# Mutations at a nanobody interface with a DUF7668 protein

The site on the DUF7668 domain-containing protein from unclassified Pseudoxanthomonas poses a mixed chemical problem: exposed hydrophobic side chains on its strands lie among acidic and basic residues. A binder must cover the former while accommodating both kinds of charge. All structures and binding effects here are computed, not measured, and may be mistaken.

Target sequence: MTQPDDIVPVQRNEDREQVVPSAWRPTIAAIVAAFRDGDFALERGIADVSLRASIDGAWLSDNVAAYGGTLDTLPPETWWTSVYVWMGEWWEVLVDLFTVEEGRSDLVLFLRVRERASKYEFEVTSLHVP

Starting nanobody, numbered sequentially along its chain: QVQLVESGGGVVQPGRSLRLSCAASGSTDSILFMGWYRQAPGKQRELVASIRVSVGSPNYADSVKGRFTISRDNSKNTMYLQMNSLKPEDTAVYYCYAYVYDPNGSRRGRLYKYWGQGTQVTVSS

A model of the two together, with the target as the first chain:
């Protein structure tokens, strides 16, 4: 019988996209919850999360506004389609975002994840329709 | 559905420079990432550099940081790797790669990785 709570491990697979690891999901959900609450600059802070130096909260907010919807918190369904890949020294993560109006939207959250001293650091790099 | 063709490899002396090119053709509008890996004989393939196409953000392996520069000419769908201050340990076959995003991809996913055939770089005294 299929177990209800499968754990998805972190892997370094350069050849194929894989489902986002279970260990990263709470942090990613916290990022999106902050954006839904209007904190695109992540001013309230999330442990081990930063914005890339070349982007700011206004740019991220403008991308959502230009898309034309109301960003929702991440539902469990995002993990069925969101993916990550190993790039040799970091992971690129593509998270499918949801709007209240559409459910699954065309917006994707882009993250880079690096492993340092047995923990993970998350960098928000973009939010746009790819 | 994307083809990648590398060029610019060759034999050079240590301390010299080479510039590699990777020309992309086919369904290039959906390329998200491009970059370079290298593989020396008897060694595992390793990342050299990567660039996010939409924002032009480069990243480099530590071993090449400060010596190599990745860039892209959007009008030609061509990516470049400028390799300065070459060392014998840079000797390898260099492979261009691209990740292509297709939101309506086949039943096996939305990210597709494409490789070039490789170009040899030899740095010898």
């Amino acid at each position: 019988m299929t177990q209800p709570d499968d754990i998805v491990p972190v892997q370094r697979n350069e050849d194929r996209e894989q489902v986002v690891p279970s260990a990263w999901r709470p942090t990613i959900a916290a990022i999106v919850a902050a954006f839904r609450d209007g904190d695109f600059a992540l001013e309230r802070g999330i442990a081990d999360v930063s914005l890339r130096a070349s982007i700011d909260g206004a740019w991220l907010s403008d991308n959502v506004a230009a898309y034309g919807g109301t960003l929702d918190t991440l539902p469990p369904e995002t993990w069925w389609t969101s993916v990550y890949v190993w790039m040799g020294e970091w992971w690129e993560v593509l998270v499918d975002l949801f709007t209240v109006e559409e459910g699954r939207s065309d917006l994707v959250l882009f993250l880079r994840v690096r492993e340092r001293a047995s923990k993970y650091e998350f960098e928000v790099t973009s939010l746009h329709v790819p | 559905q994307v083809q990648l063709v590398e060029s610019g490899g060759g034999v050079v002396q240590p301390g010299r420079s080479l510039r590699l090119s990777c020309a992309a053709s086919g369904s290039t509008d959906s390329i998200l990432f491009m970059g370079w890996y290298r593989q020396a004989p008897g060694k595992q393939r390793e990342l050299v550099a990567s660039i996010r196409v939409s924002v032009g953000s480069p990243n480099y392996a530590d071993s090449v940081k400060g010596r190599f520069t990745i860039s892209r000419d959007n009008s030609k769908n061509t990516m470049y790797l400028q390799m300065n201050s070459l060392k014998p340990e840079d000797t390898a076959v260099y492979y261009c790669y691209a990740y292509v995003y297709d939101p309506n991809g086949s039943r096996r996913g939305r990210l597709y990785k494409y490789w070039g055939q490789g170009t040899q770089v030899t740095v010898s005294s």

Mutations are in the binder, and each mutant is made from and compared with the best design so far.

## 1. F33Y, V55Y, Y101L

Binder Phe33 (CDR1) contacts target Met87 and Glu92, Val55 (CDR2) grazes target Arg52, and Tyr101 (CDR3) rests on target Leu94 and Pro130. In this mutant, predicted binding is much weaker. No reliable complex emerges to explain the loss, and the starting design stays.

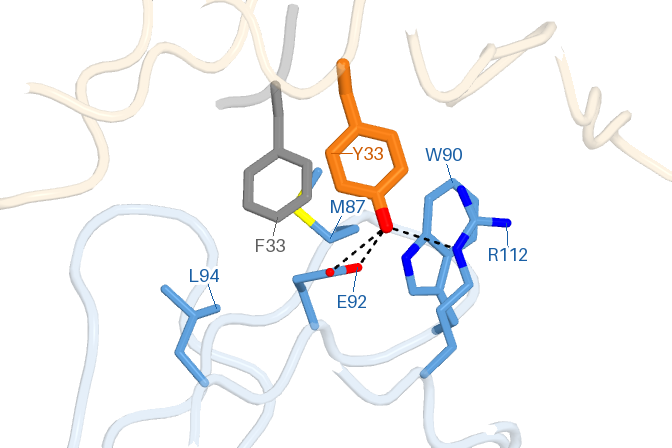
F33Y near target Met87 and Glu92, with the old side chain gray, the new one orange and target residues blue. Here and below, any dashes link polar atoms that lie close in one sampled model; the discussion ignores those that don't recur across predictions.

## 2. S57E, Y97F, G109D

Binder Ser57 (CDR2) hydrogen-bonds to target Arg52; in CDR3, Tyr97 contacts target Met87 and Gly109 grazes target Glu17. These mutations greatly help predicted binding and are kept. Glu57 forms a salt bridge with target Arg52, Phe97 retains its contact, and the Asp109 backbone hydrogen-bonds to target Glu17. The charge pair plausibly contributes, though its effect is not isolated.

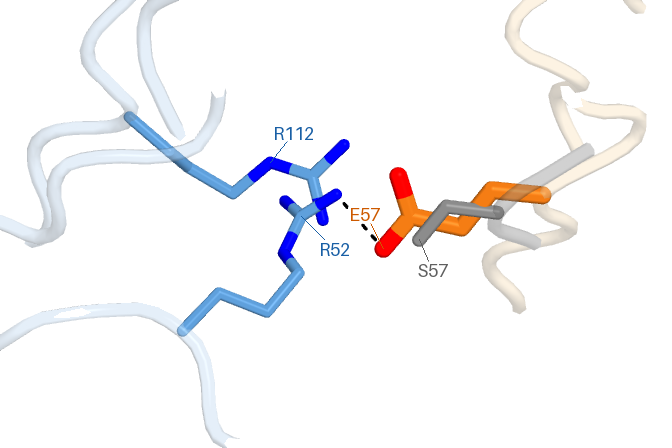
S57E with target Arg52 and Arg112.

## 3. N59W, Y99M, R108K

Binder Asn59 (CDR2) contacts target Trp90. In CDR3, Tyr99 covers target Val85 and Met87 and hydrogen-bonds to the Glu14 backbone, while Arg108 grazes target Glu17 and Val19. The mutations are expected to compromise binding and are dropped. Binder Trp59 adds contact with target Glu89, but Met99, lacking a hydroxyl, keeps only the packing, which may explain the loss.

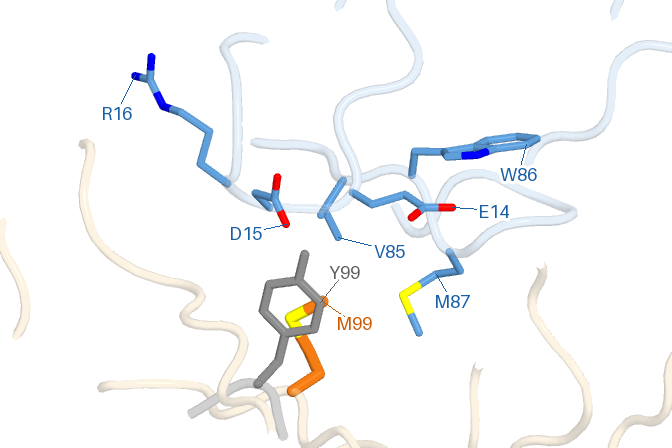
Y99M with target Glu14, Val85 and Met87.

## 4. E57D, F97M

Binder Glu57 pairs with target Arg52, and Phe97 lies against target Met87. The mutant is predicted to bind more strongly and is carried forward. Asp57 bridges both target Arg52 and Arg112, while Met97 makes little contact. The shorter acid may fit better between the arginines.

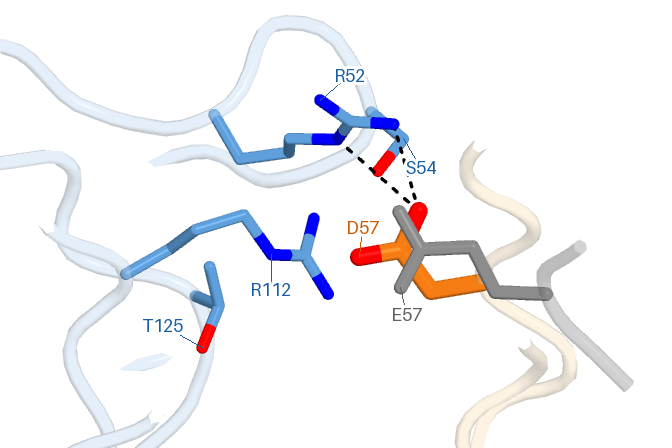
E57D with target Arg52 and Arg112.

## 5. R107N, R108G

In CDR3, Arg107 contacts target Trp80, while Arg108 lies near target Arg16 and makes a backbone hydrogen bond to target Glu17. Predicted binding is stronger in this mutant, and both mutations are kept. Neither new residue makes much contact, but binder Asp109 now pairs with target Arg16. Removing positive charge probably relieves repulsion there.

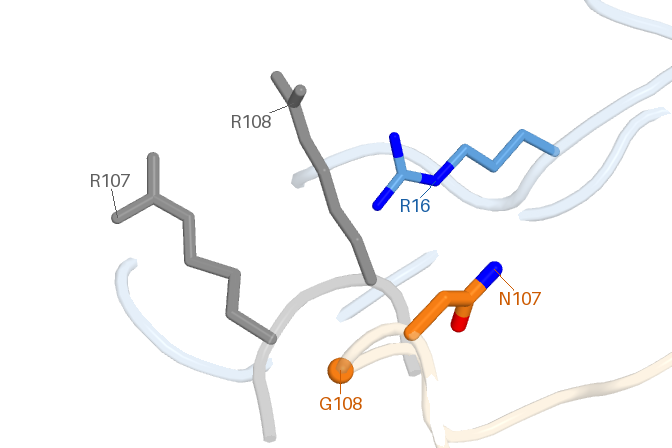
R107N and R108G near target Arg16, with the old binder laid onto the new pose.

## 6. P58V, K113Y

The backbone of binder Pro58 (CDR2) hydrogen-bonds to target Arg52, and Lys113 (CDR3) bonds to the target Glu14 backbone. The pair greatly hurts predicted binding and is dropped. Proline's rigidity or lysine's amine may matter, but the modelled complex is too uncertain to tell.

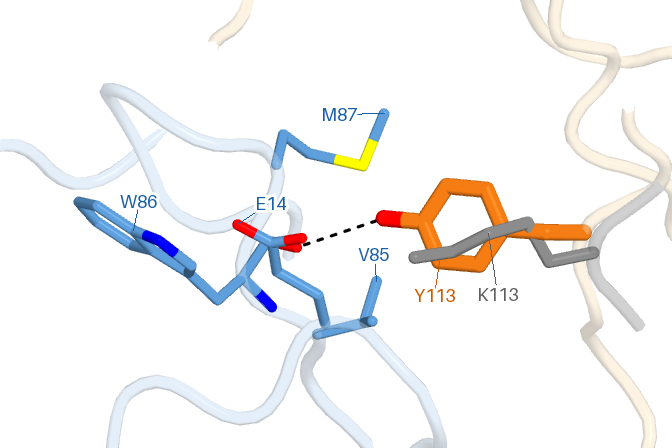
K113Y with target Glu14 and Val85.

## 7. F33G, R52K, R110H

Binder Phe33 contacts target Glu92, Leu94 and Phe110. Binder Arg52 (CDR2) engages target Glu92, Phe110 and Thr125, and Arg110 (CDR3) bonds to target Asp96, Thr81 and Glu17. Binding is expected to be severely compromised, and the mutant is discarded. No dependable pose results; losing a ring and shortening two charge partners could each contribute.

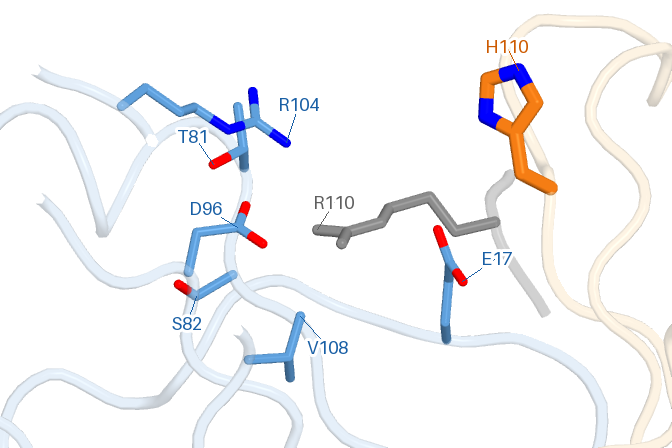
R110H near target Thr81 and Asp96, with the mutant laid onto the earlier design's pose.

## 8. D57T, Y101Q

Binder Asp57 bridges target Arg52 and Arg112, and Tyr101 covers target Leu94 and Pro130. The mutant is predicted to bind far less strongly and is dropped. Its placement is unresolved, though removing both a charge and an aromatic surface is a plausible cause.

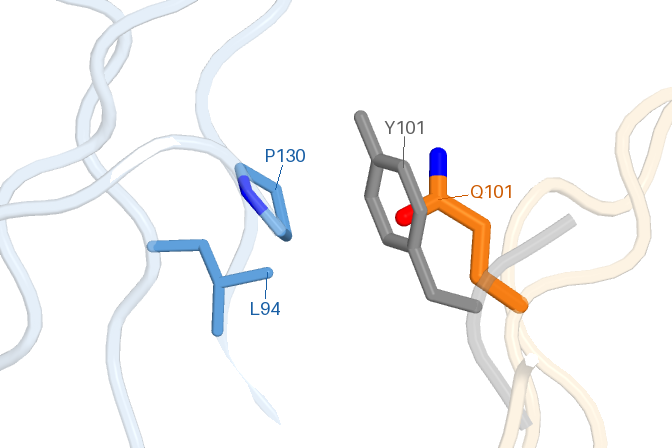
Y101Q near target Leu94 and Pro130, with the mutant laid onto the earlier design's pose.

## 9. D57S, N107R

These reversions replace binder Asp57, paired with two target arginines, and Asn107, which grazes target Arg16. Predicted binding is weaker in the mutant, so neither is kept. Ser57 offers only a hydrogen bond to target Arg52, while Arg107 contacts target Val19 and Trp80. That packing apparently cannot offset the lost salt bridges.

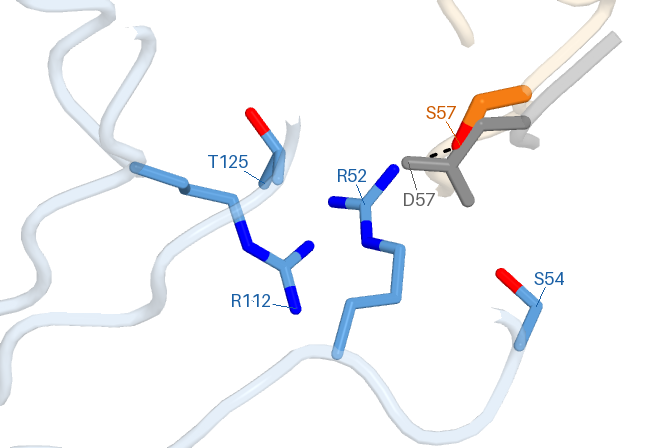
D57S with target Arg52 and Arg112.

## 10. L32Y, Y101F

Binder Leu32 (CDR1) and Tyr101 both touch target Pro130, and the latter also meets target Leu94. The mutations greatly hurt predicted binding and are dropped. Without a credible complex, crowding at position 32 cannot be distinguished from hydroxyl loss at 101.

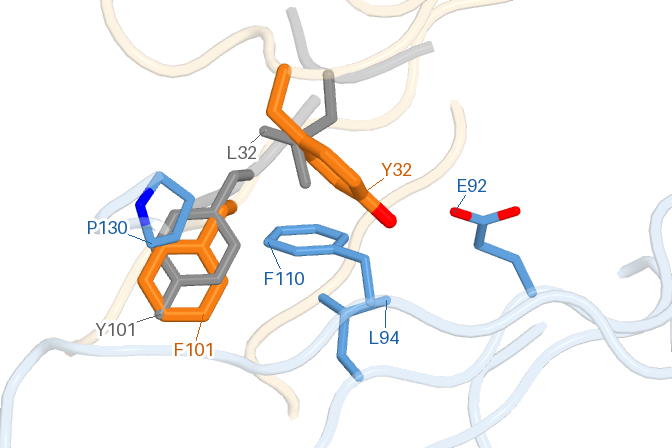
L32Y and Y101F with target Leu94, Phe110 and Pro130.

## 11. S50N, Y99N

Binder Ser50 (CDR2) grazes target Met87 and Trp90, and Tyr99 covers target Val85 and Met87. This pair is expected to impair binding severely and is discarded. Both asparagines make only marginal contact, and binder Leu111 leaves target Val85 and Leu94. A small polar residue at 99 probably covers this hydrophobic patch poorly.

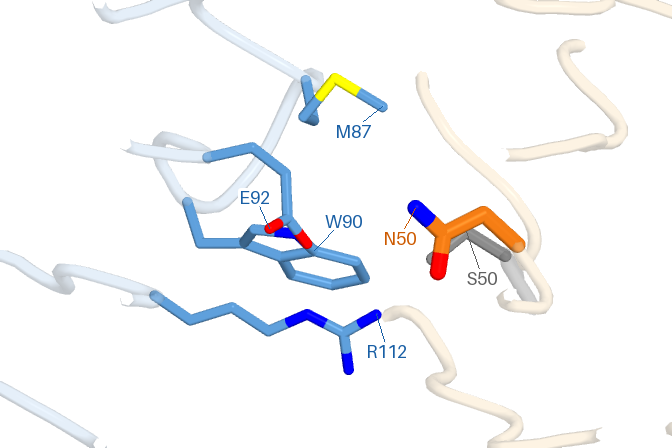
S50N with target Met87 and Trp90.

## 12. N107P, L111F

Binder Asn107 lightly touches target Arg16, while Leu111 (CDR3) rests on target Val85 and Leu94. The mutant is predicted to bind much less strongly and is dropped. Pro107 gains target Val19, Trp80 and Thr81, while Phe111 trades target Val85 for Glu17. A stiffer backbone or bulkier ring may reseat the loop unfavorably.

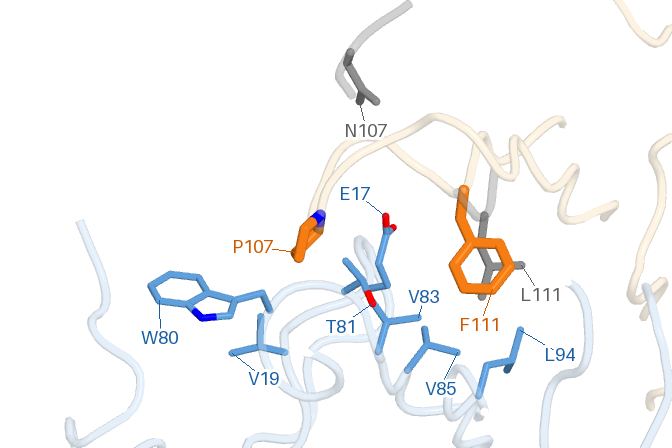
L111F and N107P with target Glu17, Trp80, Val85 and Leu94.

## 13. L32Y, D109S

Binder Leu32 contacts target Pro130, and Asp109 pairs with target Arg16. Predicted binding is far weaker in this mutant, which is not kept. Its contacts cannot be assigned. L32Y, shared with mutant 10, is suspect, but the lost charge may also matter.

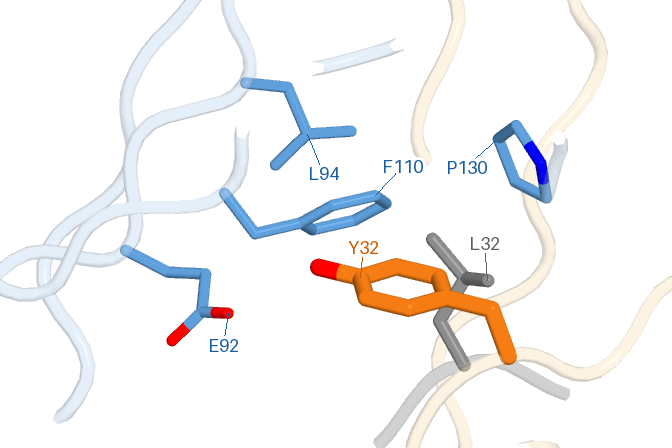
L32Y with target Phe110 and Pro130.

## 14. R52Q, S54F

Binder Arg52 pairs with target Glu92 but lies near target Arg112, and binder Ser54 (CDR2) grazes target His128. The mutations help predicted binding and are carried forward. Gln52 makes little contact, while Phe54 lies against target Trp59 and His128. New packing and reduced repulsion may together outweigh the lost salt bridge.

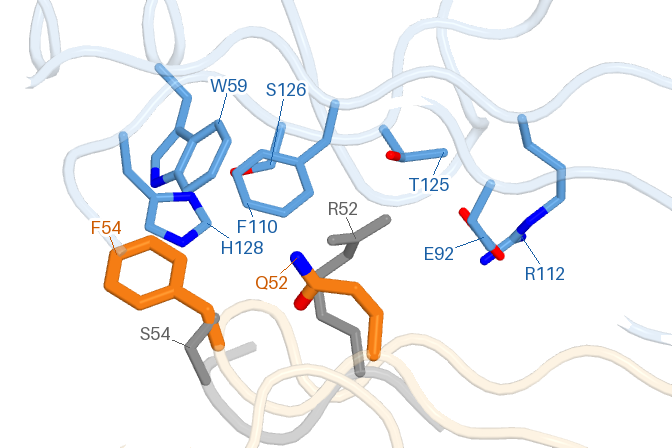
R52Q and S54F with target Trp59, Glu92, Arg112 and His128.

## 15. F54L, V55T

Binder Phe54 contacts target Trp59 and His128, and Val55 shares that tryptophan. Binding is expected to be essentially unchanged, and the best design so far stays. Leu54 and Thr55 keep the same partners, suggesting that this packing does not require an aromatic ring.

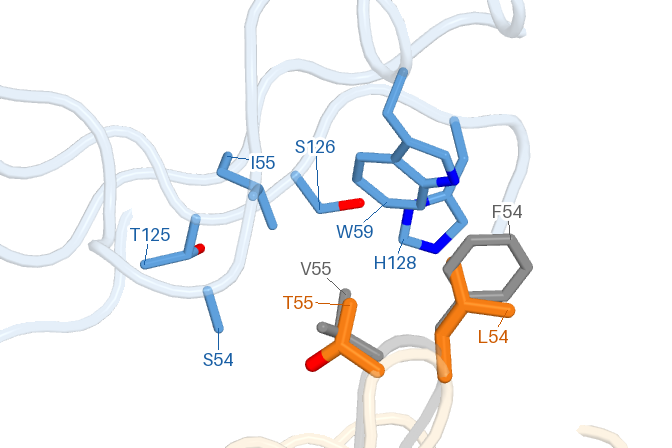
V55T and F54L with target Trp59 and His128.

## 16. G108D, L111R, K113L

Binder Gly108 grazes target Glu17, Leu111 covers target Val85 and Leu94, and Lys113 bonds to the target Glu14 backbone. The mutant is predicted to bind far less strongly and is discarded. Asp108 finds no stable partner, Arg111 shifts to target Glu17, Thr81 and Val83, and Leu113 exchanges the hydrogen bond for packing. Binder Asp109 also loses its salt bridge. Arginine probably suits the hydrophobic site at 111 poorly.

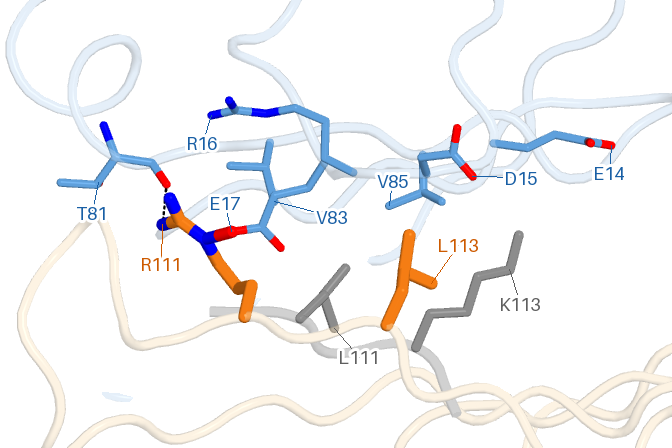
L111R and K113L with target Glu14, Glu17, Val83 and Val85.

## 17. Y101L, K113Y

Binder Tyr101 spans target Leu94 and Pro130, and Lys113 bonds to target Glu14. Predicted binding is weaker in this mutant, which is dropped. Leu101 reaches only target Pro130, Tyr113 bonds to the target Asp15 backbone instead, and binder Leu111 loses target Val85. Reduced hydrophobic coverage is a likely cause.

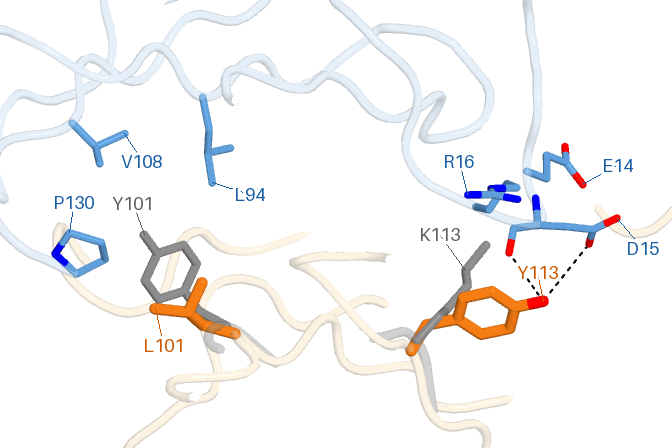
Y101L and K113Y with target Glu14, Asp15, Leu94 and Pro130.

## What the target wants from a binder

The best design overall is mutant 14, carrying R52Q, S54F, S57D, Y97M, R107N, R108G and G109D. It is predicted to bind much more strongly than the start, with a confidently modelled interface.

Final sequence: QVQLVESGGGVVQPGRSLRLSCAASGSTDSILFMGWYRQAPGKQRELVASIQVFVGDPNYADSVKGRFTISRDNSKNTMYLQMNSLKPEDTAVYYCMAYVYDPNGSNGDRLYKYWGQGTQVTVSS

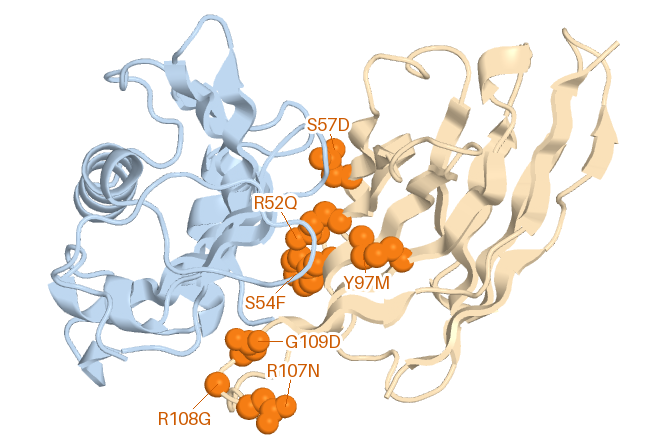
The final complex, with the target pale blue, the binder pale orange and side chains that differ from the start as orange spheres.

The predictions favor acidic binder residues facing target arginines: aspartate at 57 for Arg52 and Arg112, and at 109 for Arg16. They also favor neutral residues at binder positions 52, 107 and 108, and phenylalanine or leucine at 54 against target Trp59 and His128.

Binder Leu32, Phe33, Tyr99, Tyr101 and Leu111 cover the hydrophobic surface of target Val85, Met87, Leu94, Phe110 and Pro130, supported by framework Tyr37 and Leu47. Binder Arg110 and Lys113 add polar links to target Asp96 and the Glu14 backbone. The predictions disfavor mutants that remove these links or the two acids, replace the CDR3 tyrosines at 99 or 101, enlarge Leu32, or put a ring or charge at 111. Because every mutant combines mutations, these preferences for individual positions remain inferences.